# Minibinder design review: ABM domain-containing protein

The target is an ABM domain-containing protein from Burkholderiales.

Target sequence: MEDMLIICVTFTVYDAHIESFREAILANASTSLKEENGCLRFDVCQSKDGATFFFYEQYVDDQAFDVHLLSPHFLEFDRFSVPLVKDKKVERYYLVEQSACVTSS

Starting binder sequence: QLEKVLEVEGVRLVYRDGELKVRYEDIKFDPDPYAYPHIAVYDGNIITYIILPSEEAAKAVIEFAKELGLEPKRLWPPQ

Here is the predicted structure of the unmutated complex.
């Protein structure tokens, strides 16, 4: 009940579709943070060769992720991504320890 | 080499080497995303999200997941 949900997503994308995929995921991430009260974090990472994307997502609980999965912006992204990607992996974890934010010197 | 496959109404599920993969083939989804069932299949910490074109297809996916020892969860519609 007290543990926040962490979702880790890895996509491998066809080279020809990297730019289109990146634009789509950034829109989904931005909309998720804006429209979903239960979406607390949505970081989008890309490998140096450009073809692998990693998302680090944080939700208040499992139900908040269910809301995300039923959202119009997620469904639009998901359907758009199907022909663009070679592989997709989604993993869930529960947050054990949250690090404090470090101030710059 | 051992794999388990379900093909139902244009959705293909393949379970091999502890991984479940989903492919959609020539499916025309209703513009209303809530017209179709939504199923999540949990294999420990791994999640596979599946949208199906009918309740019959959703039931087939749920039974397939259970036979594999996986944990299916209906996201939409609510029971």
């Amino acid at each position: 009940m007290e543990d926040m949900l962490i979702i880790c997503v890895t996509f491998t994308v066809y080279d020809a579709h990297i730019e289109s995929f990146r634009e789509a995921i950034l829109a989904n991430a931005s909309t998720s943070l804006k429209e979903e009260n239960g979406c607390l974090r949505f970081d989008v990472c890309q490998s140096k060769d450009g073809a692998t994307f990693f998302f680090y997502e944080q939700y208040v609980d499992d139900q908040a992720f269910d809301v995300h999965l039923l959202s119009p912006h997620f469904l639009e992204f998901d359907r758009f991504s199907v022909p663009l990607v070679k592989d997709k992996k989604v993993e869930r974890y529960y947050l054990v320890e949250q690090s404090a934010c470090v101030t710059s010197s | 080499q051992l794999e388990k496959v379900l093909e139902v109404e244009g959705v293909r599920l393949v379970y091999r080497d502890g991984e479940l993969k989903v492919r959609y083939e020539d499916i025309k989804f209703d513009p209303d995303p809530y017209a179709y069932p939504h199923i999540a299949v949990y294999d420990g910490n791994i999640i596979t999200y599946i949208i199906l074109p009918s309740e019959e297809a959703a039931k087939a996916v749920i039974e397939f997941a259970k036979e594999l020892g996986l944990e299916p969860k209906r996201l939409w519609p609510p029971q």

Every structure and outcome here is a computed prediction, not a laboratory measurement.

## 1. Y42H and I47T

The variant with Y42H and I47T is predicted to bind far worse than the starting design, which remains the baseline. Originally, the binder's Tyr42 packs against target Arg92, while Ile47 forms a backbone hydrogen bond with target Val90 and packs against Val90 and Arg92. The variant cannot be placed reliably on the target. Smaller, more polar side chains may undermine this strand pairing, though the two mutations cannot be separated.

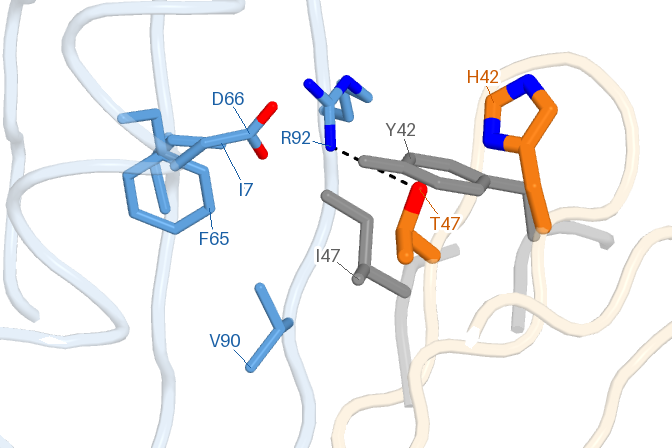
Y42H and I47T with target Ile7, Phe65, Asp66, Val90 and Arg92; old side chains are gray, new ones orange and target residues blue. Each close-up shows one of several predicted models, with close polar atoms joined by dashes; only those that persist from model to model count as bonds in the text.

## 2. D30P

Grafting D30P onto the baseline improves its predicted grip, and the mutation is carried forward. The binder's Asp30, in a loop, only grazes target Arg79, and Pro30 makes no consistent contact in this model. The contacts do not explain the gain, but proline restricts the backbone and may hold the loop in a useful shape.

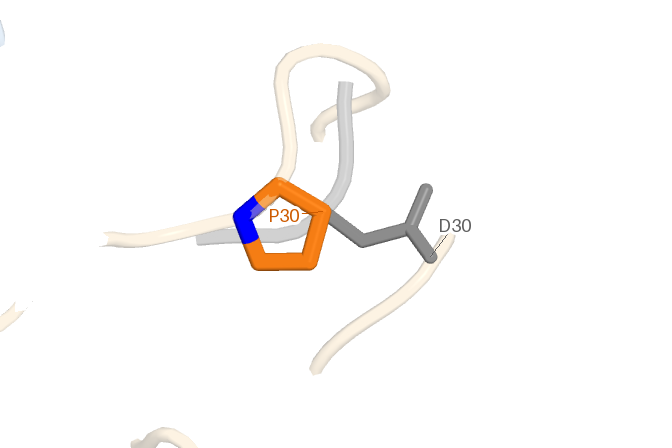
D30P, with no target residue close enough to be drawn.

## 3. H38Y and L52A

The binder bearing H38Y and L52A is predicted to engage the target more tightly, and it becomes the baseline. On a binder strand, His38 packs against target Leu70 and Leu75. Tyr38 packs against target Phe74 and Leu75 and hydrogen-bonds to Asp78, so its ring and hydroxyl both find partners. Position 52 has no lasting contact as leucine or alanine.

Elsewhere, the binder's Tyr24 and Phe29 gain packing on target Val82, and the Asp32 backbone gains a hydrogen bond to target Arg79. Binder Tyr34, Tyr49 and Leu75 lose packing on target Leu70, Leu75 and Asp66, respectively. Tyr38 is a plausible source of the gain, but neither mutation is tested alone.

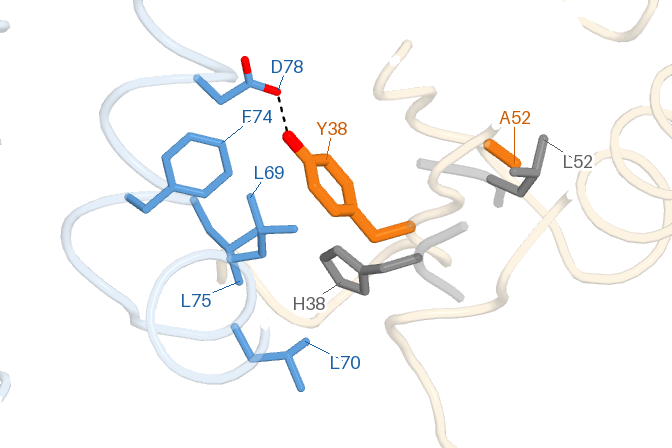
H38Y and L52A with target Leu69, Leu70, Phe74, Leu75 and Asp78.

## 4. I46T

I46T leaves the modelled complex about as stable as before, so the baseline stands. Isoleucine and threonine at this binder strand position both just brush target Val90 and Glu91. The binder's Asp32 loses its bond to target Arg79, and Pro33 its packing on target Glu76, at no evident cost. Both side chains are beta-branched and suit a strand, which may ease the exchange.

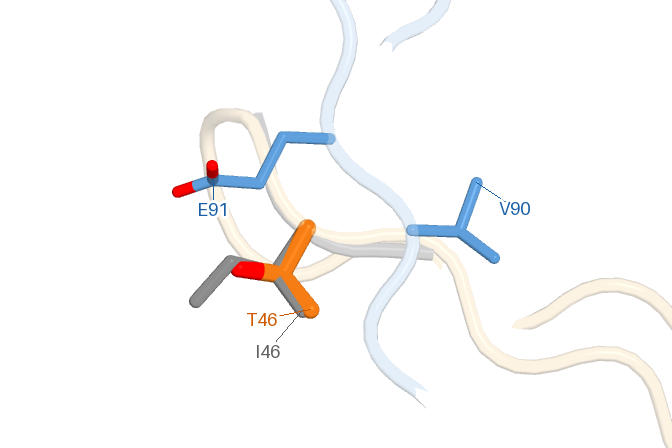
I46T with target Val90 and Glu91.

## 5. I50V

The predicted verdict on I50V is neutral, and it is not kept. Neither side chain at this binder strand position stays in contact with the target, so removing one carbon probably matters little. Packing of binder Pro33 on target Glu76, and of binder Ile51 on target Arg79, lapses without a clear penalty.

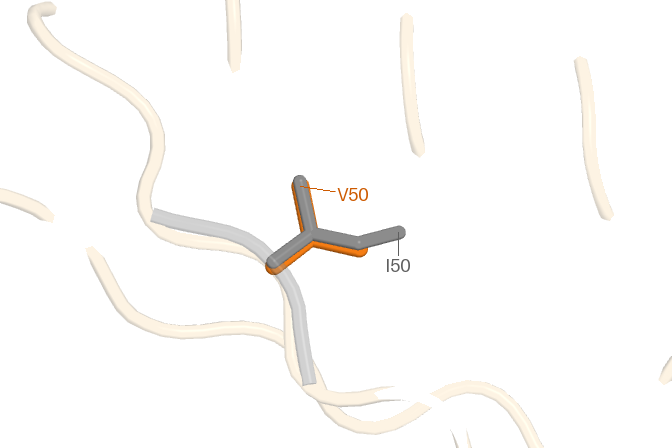
I50V, with no target residue near enough to be shown.

## 6. K21Y

Adding K21Y greatly loosens the predicted grip, and the baseline is retained. The binder's Lys21 reaches from a strand to form a salt bridge with target Asp87, whereas uncharged Tyr21 hardly meets that residue. Binder Pro33 also loses target Glu76, and the Gly44 backbone loses a hydrogen bond to target Arg92. The missing charge pair is the likeliest cause.

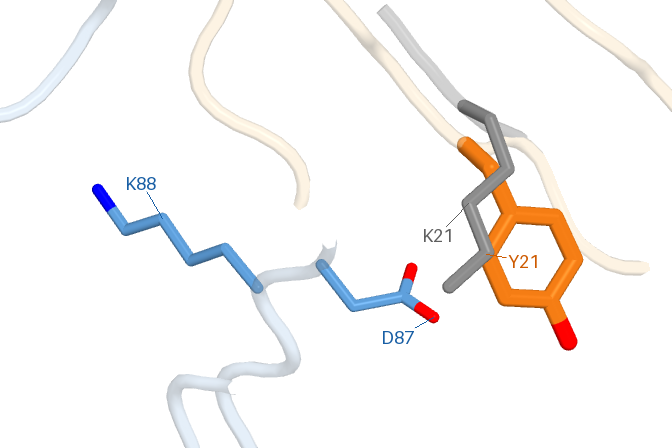
K21Y with target Asp87 and Lys88.

## 7. K21Q and Y38K

With K21Q and Y38K, the binder is expected to engage the target far less tightly, and both are dropped. Gln21 cannot replace the salt bridge to target Asp87, and the binder's Glu19 now lies near that like charge. Lys38 keeps packing on target Leu75 but loses the tyrosine's contacts with Phe74 and Asp78. Binder Asp32 and Pro33 also let go of target Arg79 and Glu76. Either mutation could be responsible, although the result fits a need for positive charge at position 21.

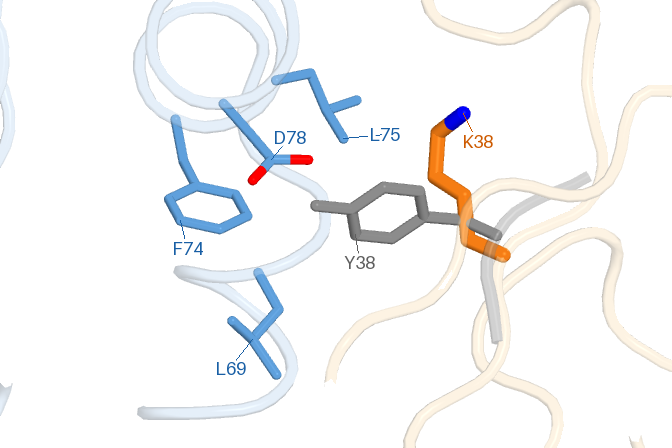
Y38K with target Leu69, Phe74, Leu75 and Asp78.

## 8. I46H

The computed outcome of I46H is an essentially unchanged complex, and the baseline stays. His46 packs against target Glu91, which isoleucine only skims. Binder Lys21 gains a hydrogen bond to the backbone of target Lys88, and binder Tyr49 and Leu75 gain packing on target Phe65 and Leu70, while binder Pro33 loses target Glu76. These additions bring no predicted benefit, suggesting that position 46 is peripheral.

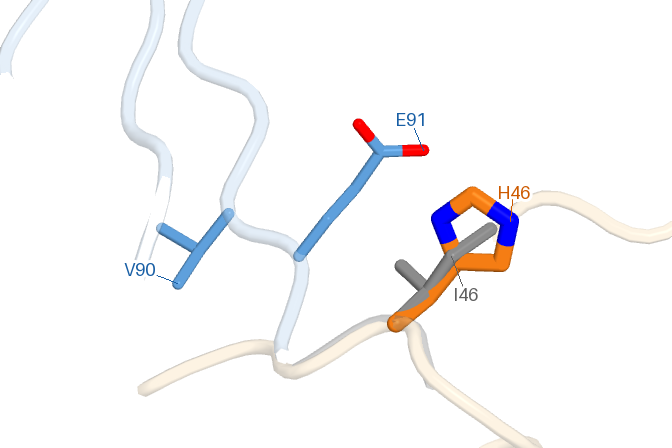
I46H with target Val90 and Glu91.

## 9. Y49S

Y49S is judged beneficial for predicted binding and joins the baseline. From a binder strand, Tyr49 packs against target Leu69, Phe74 and Val90, while Ser49 makes only glancing contact with Leu69. Giving up hydrophobic packing normally costs something, so the contacts do not account for this result. One possibility is that a small side chain relieves crowding near the binder's Tyr38, which also uses target Phe74.

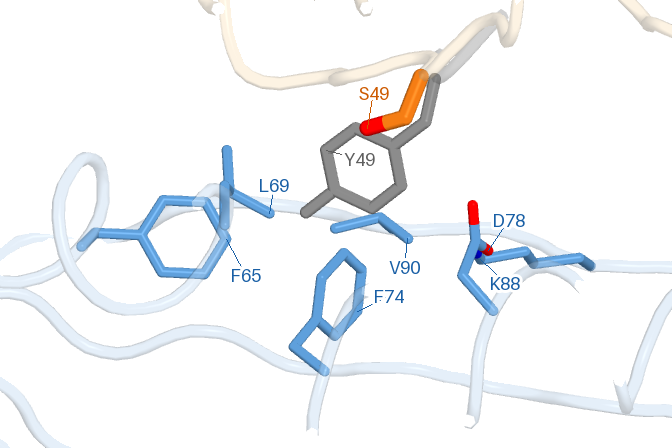
Y49S with target Phe65, Leu69, Phe74, Asp78, Lys88 and Val90.

## 10. D32Y

Introducing D32Y sharply weakens the predicted hold on the target, so Asp32 stays. In the baseline, this binder loop residue hydrogen-bonds through its backbone to target Arg79; Tyr32 scarcely reaches it. That bond also lapses in variant 4 without harm, so its loss is an incomplete explanation. The bulky ring may distort the loop, or aspartate's negative charge may be useful near the arginine.

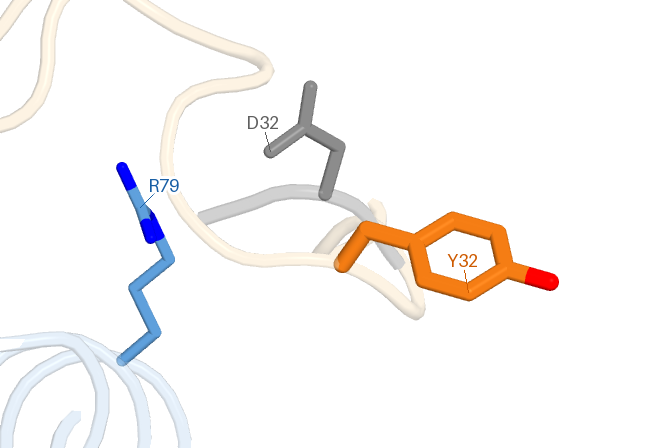
D32Y with target Arg79.

## 11. K28E and I46T

The binder carrying K28E and I46T is predicted to bind about as tightly as the baseline, and neither is adopted. Loop position 28 makes no regular target contact with either charge. In the current baseline, binder Ile46 packs against target Lys89; Thr46 gives this up and lightly touches Val90 and Glu91. That packing appears dispensable.

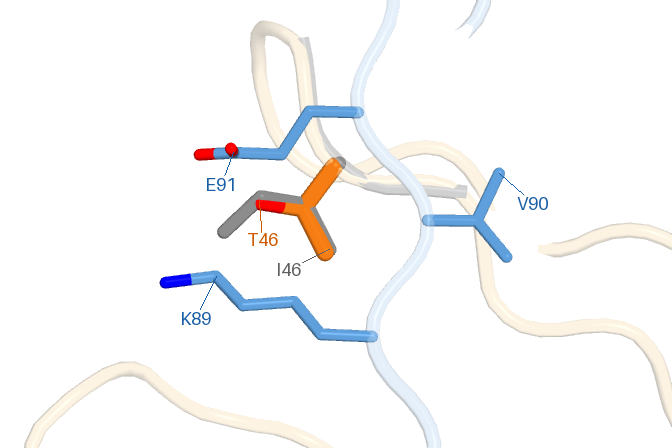
I46T with target Lys89, Val90 and Glu91.

## 12. I46T and E56K

Together, I46T and E56K leave the predicted stability of the complex much the same, and the baseline holds. Binder Thr46 again trades packing on target Lys89 for marginal contact with Val90 and Glu91. Position 56, in the binder's helix, does not engage the target as glutamate or lysine, which probably explains why the charge reversal is tolerated.

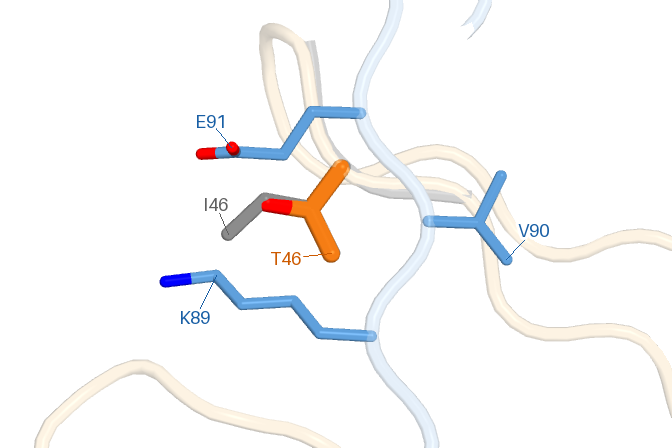
I46T with target Lys89, Val90 and Glu91.

## 13. A35I and W76Y

The variant combining A35I and W76Y is predicted to be strongly detrimental and is set aside. In the baseline, the binder's loop residue Ala35 has no persistent target contact, and its strand residue Trp76 only brushes target Leu70. The variant yields no dependable binding arrangement. Such sparse contacts cannot explain the loss; one or both mutations may disturb the binder's own shape.

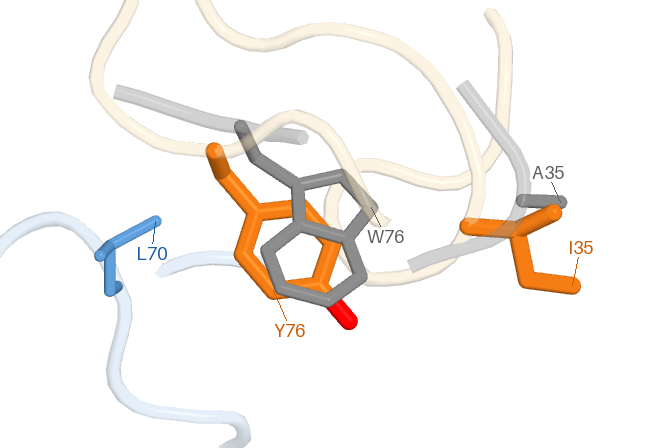
A35I and W76Y with target Leu70, with the variant laid onto the earlier design's pose.

## 14. I46T

Placing I46T alone on the current baseline leaves its predicted grip about the same, so Ile46 remains. Packing on target Lys89 again gives way to slight contact with Val90 and Glu91. This isolates the mutation and suggests that it hides no large opposing effect from K28E or E56K.

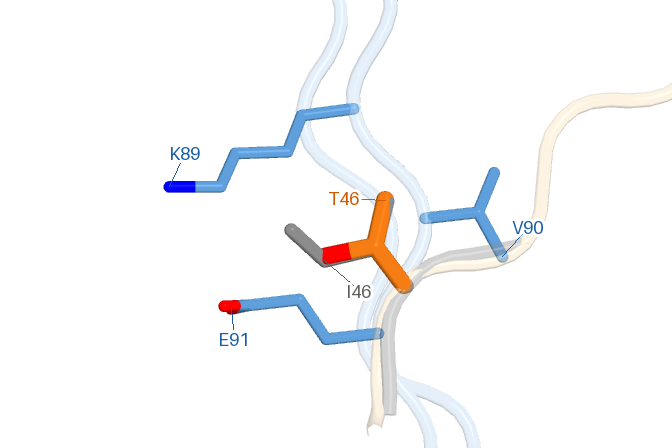
I46T with target Lys89, Val90 and Glu91.

## 15. P30Q and W76V

The binder bearing P30Q and W76V is predicted to engage the target much less tightly, and is discarded. In this baseline, the binder's Pro30 backbone hydrogen-bonds to target Arg79, while Gln30 holds no contact. Val76, like tryptophan, only grazes target Leu70.

Binder Tyr24 and Phe29 lose target Val82, and Asp32 loses its bond to target Arg79. New packing of binder Pro33 and Tyr38 on target Leu70, and of binder Leu75 on target Asp66, does not compensate. A more flexible loop would fit the result of variant 2, but replacing Trp76 could also contribute.

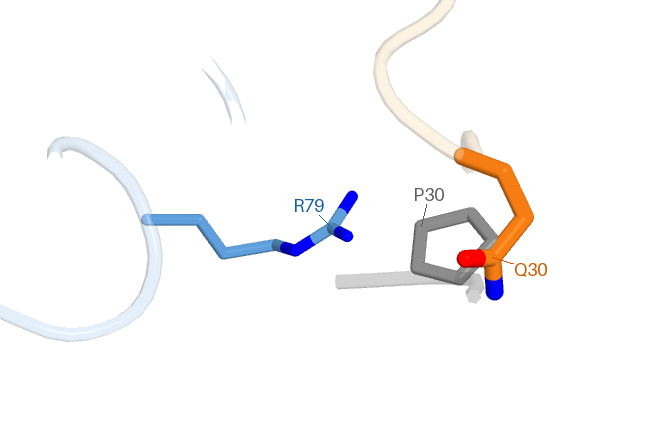
P30Q with target Arg79.

## 16. N45D

N45D has no clear effect on the modelled stability of the complex and is not carried forward. In a binder loop, Asp45 preserves asparagine's backbone hydrogen bond and packing with target Arg92, and adds a salt bridge to it. Binder Ile47 meanwhile loses its packing on that arginine, so the gain and loss may cancel.

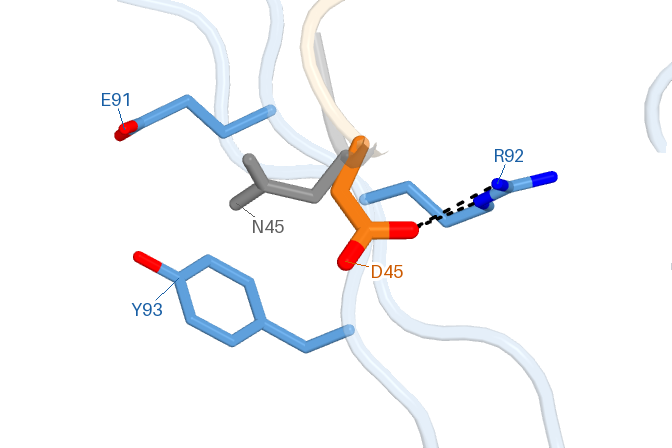
N45D with target Glu91, Arg92 and Tyr93.

## 17. Y24V and F29Q

The prediction for Y24V with F29Q is strongly unfavorable, leaving the baseline in place. The binder's Tyr24, on a strand, and Phe29, in a loop, both pack against target Val82. Val24 hardly reaches it, and Gln29 keeps only phenylalanine's packing on target Arg79. Binder Asp32 also loses its bond to Arg79. Stripping the aromatic cover from hydrophobic Val82 is a likely cause.

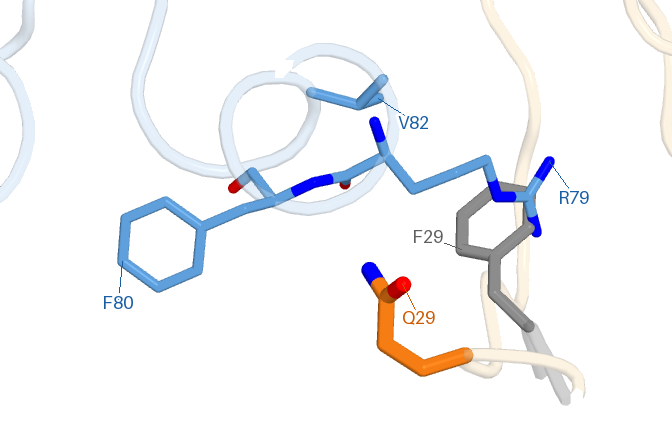
F29Q with target Arg79, Phe80 and Val82.

## 18. F29Q

F29Q alone greatly loosens the predicted grip, so Phe29 is retained. Its ring packs against target Arg79 and Val82, whereas polar Gln29 only skims Arg79. Binder Pro30 gains packing on that arginine, but Asp32 loses its backbone bond to it. This mutation is enough for a large loss, so variant 17 does not establish how much Tyr24 matters.

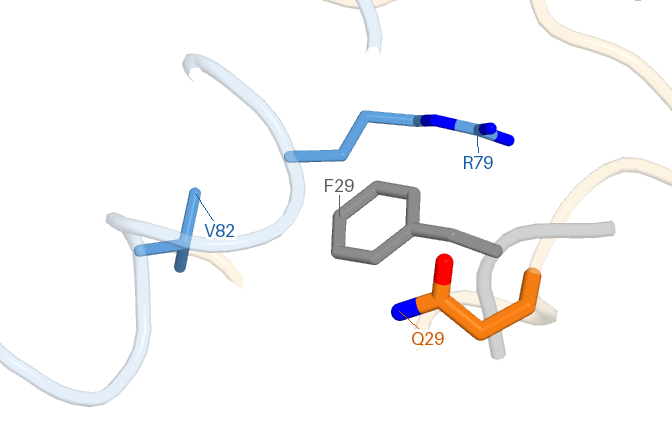
F29Q with target Arg79 and Val82.

## The resulting design

The best design carries D30P, H38Y, Y49S and L52A. It is predicted to bind far better than the starting design, with a confidently modelled interface.

Final binder sequence: QLEKVLEVEGVRLVYRDGELKVRYEDIKFPPDPYAYPYIAVYDGNIITSIIAPSEEAAKAVIEFAKELGLEPKRLWPPQ

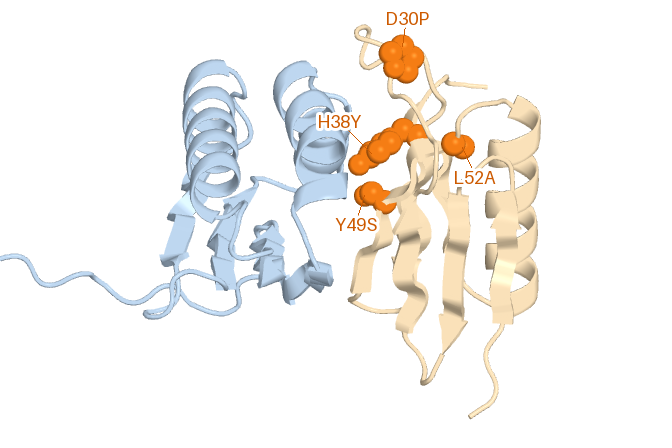
The whole final complex, with the target pale blue, the binder pale orange and side chains that differ from the start as orange spheres.

## What this target wants from a binder

Along the target's helical surface, the predictions favor an aromatic ring at binder position 29 against Arg79 and Val82, with Tyr24 alongside. They favor proline at 30 and aspartate at 32, in a loop whose backbone bonds to target Arg79 from positions 30, 31 and 32. Tyrosine at 38, introduced together with Ala52, suits target Phe74, Leu75 and Asp78, while serine is preferred to tyrosine at 49. Binder Pro33, Tyr34, Ile51, Lys73 and Leu75 also contact this surface but are untested.

Along the target's strand, the predictions favor lysine at binder position 21 opposite Asp87. They also support keeping binder Tyr42 and Ile47, tested only as a pair, and the backbone pairing of positions 45 and 47 with target Arg92 and Val90.

The changes to avoid are a neutral residue at 21, glutamine at 29 and tyrosine at 32. Ala35 and Trp76 deserve caution despite their scant contact, since the paired mutations involving them bring large predicted losses. The substitutions tried at binder positions 28, 45, 46, 50 and 56 are tolerated but offer no predicted gain.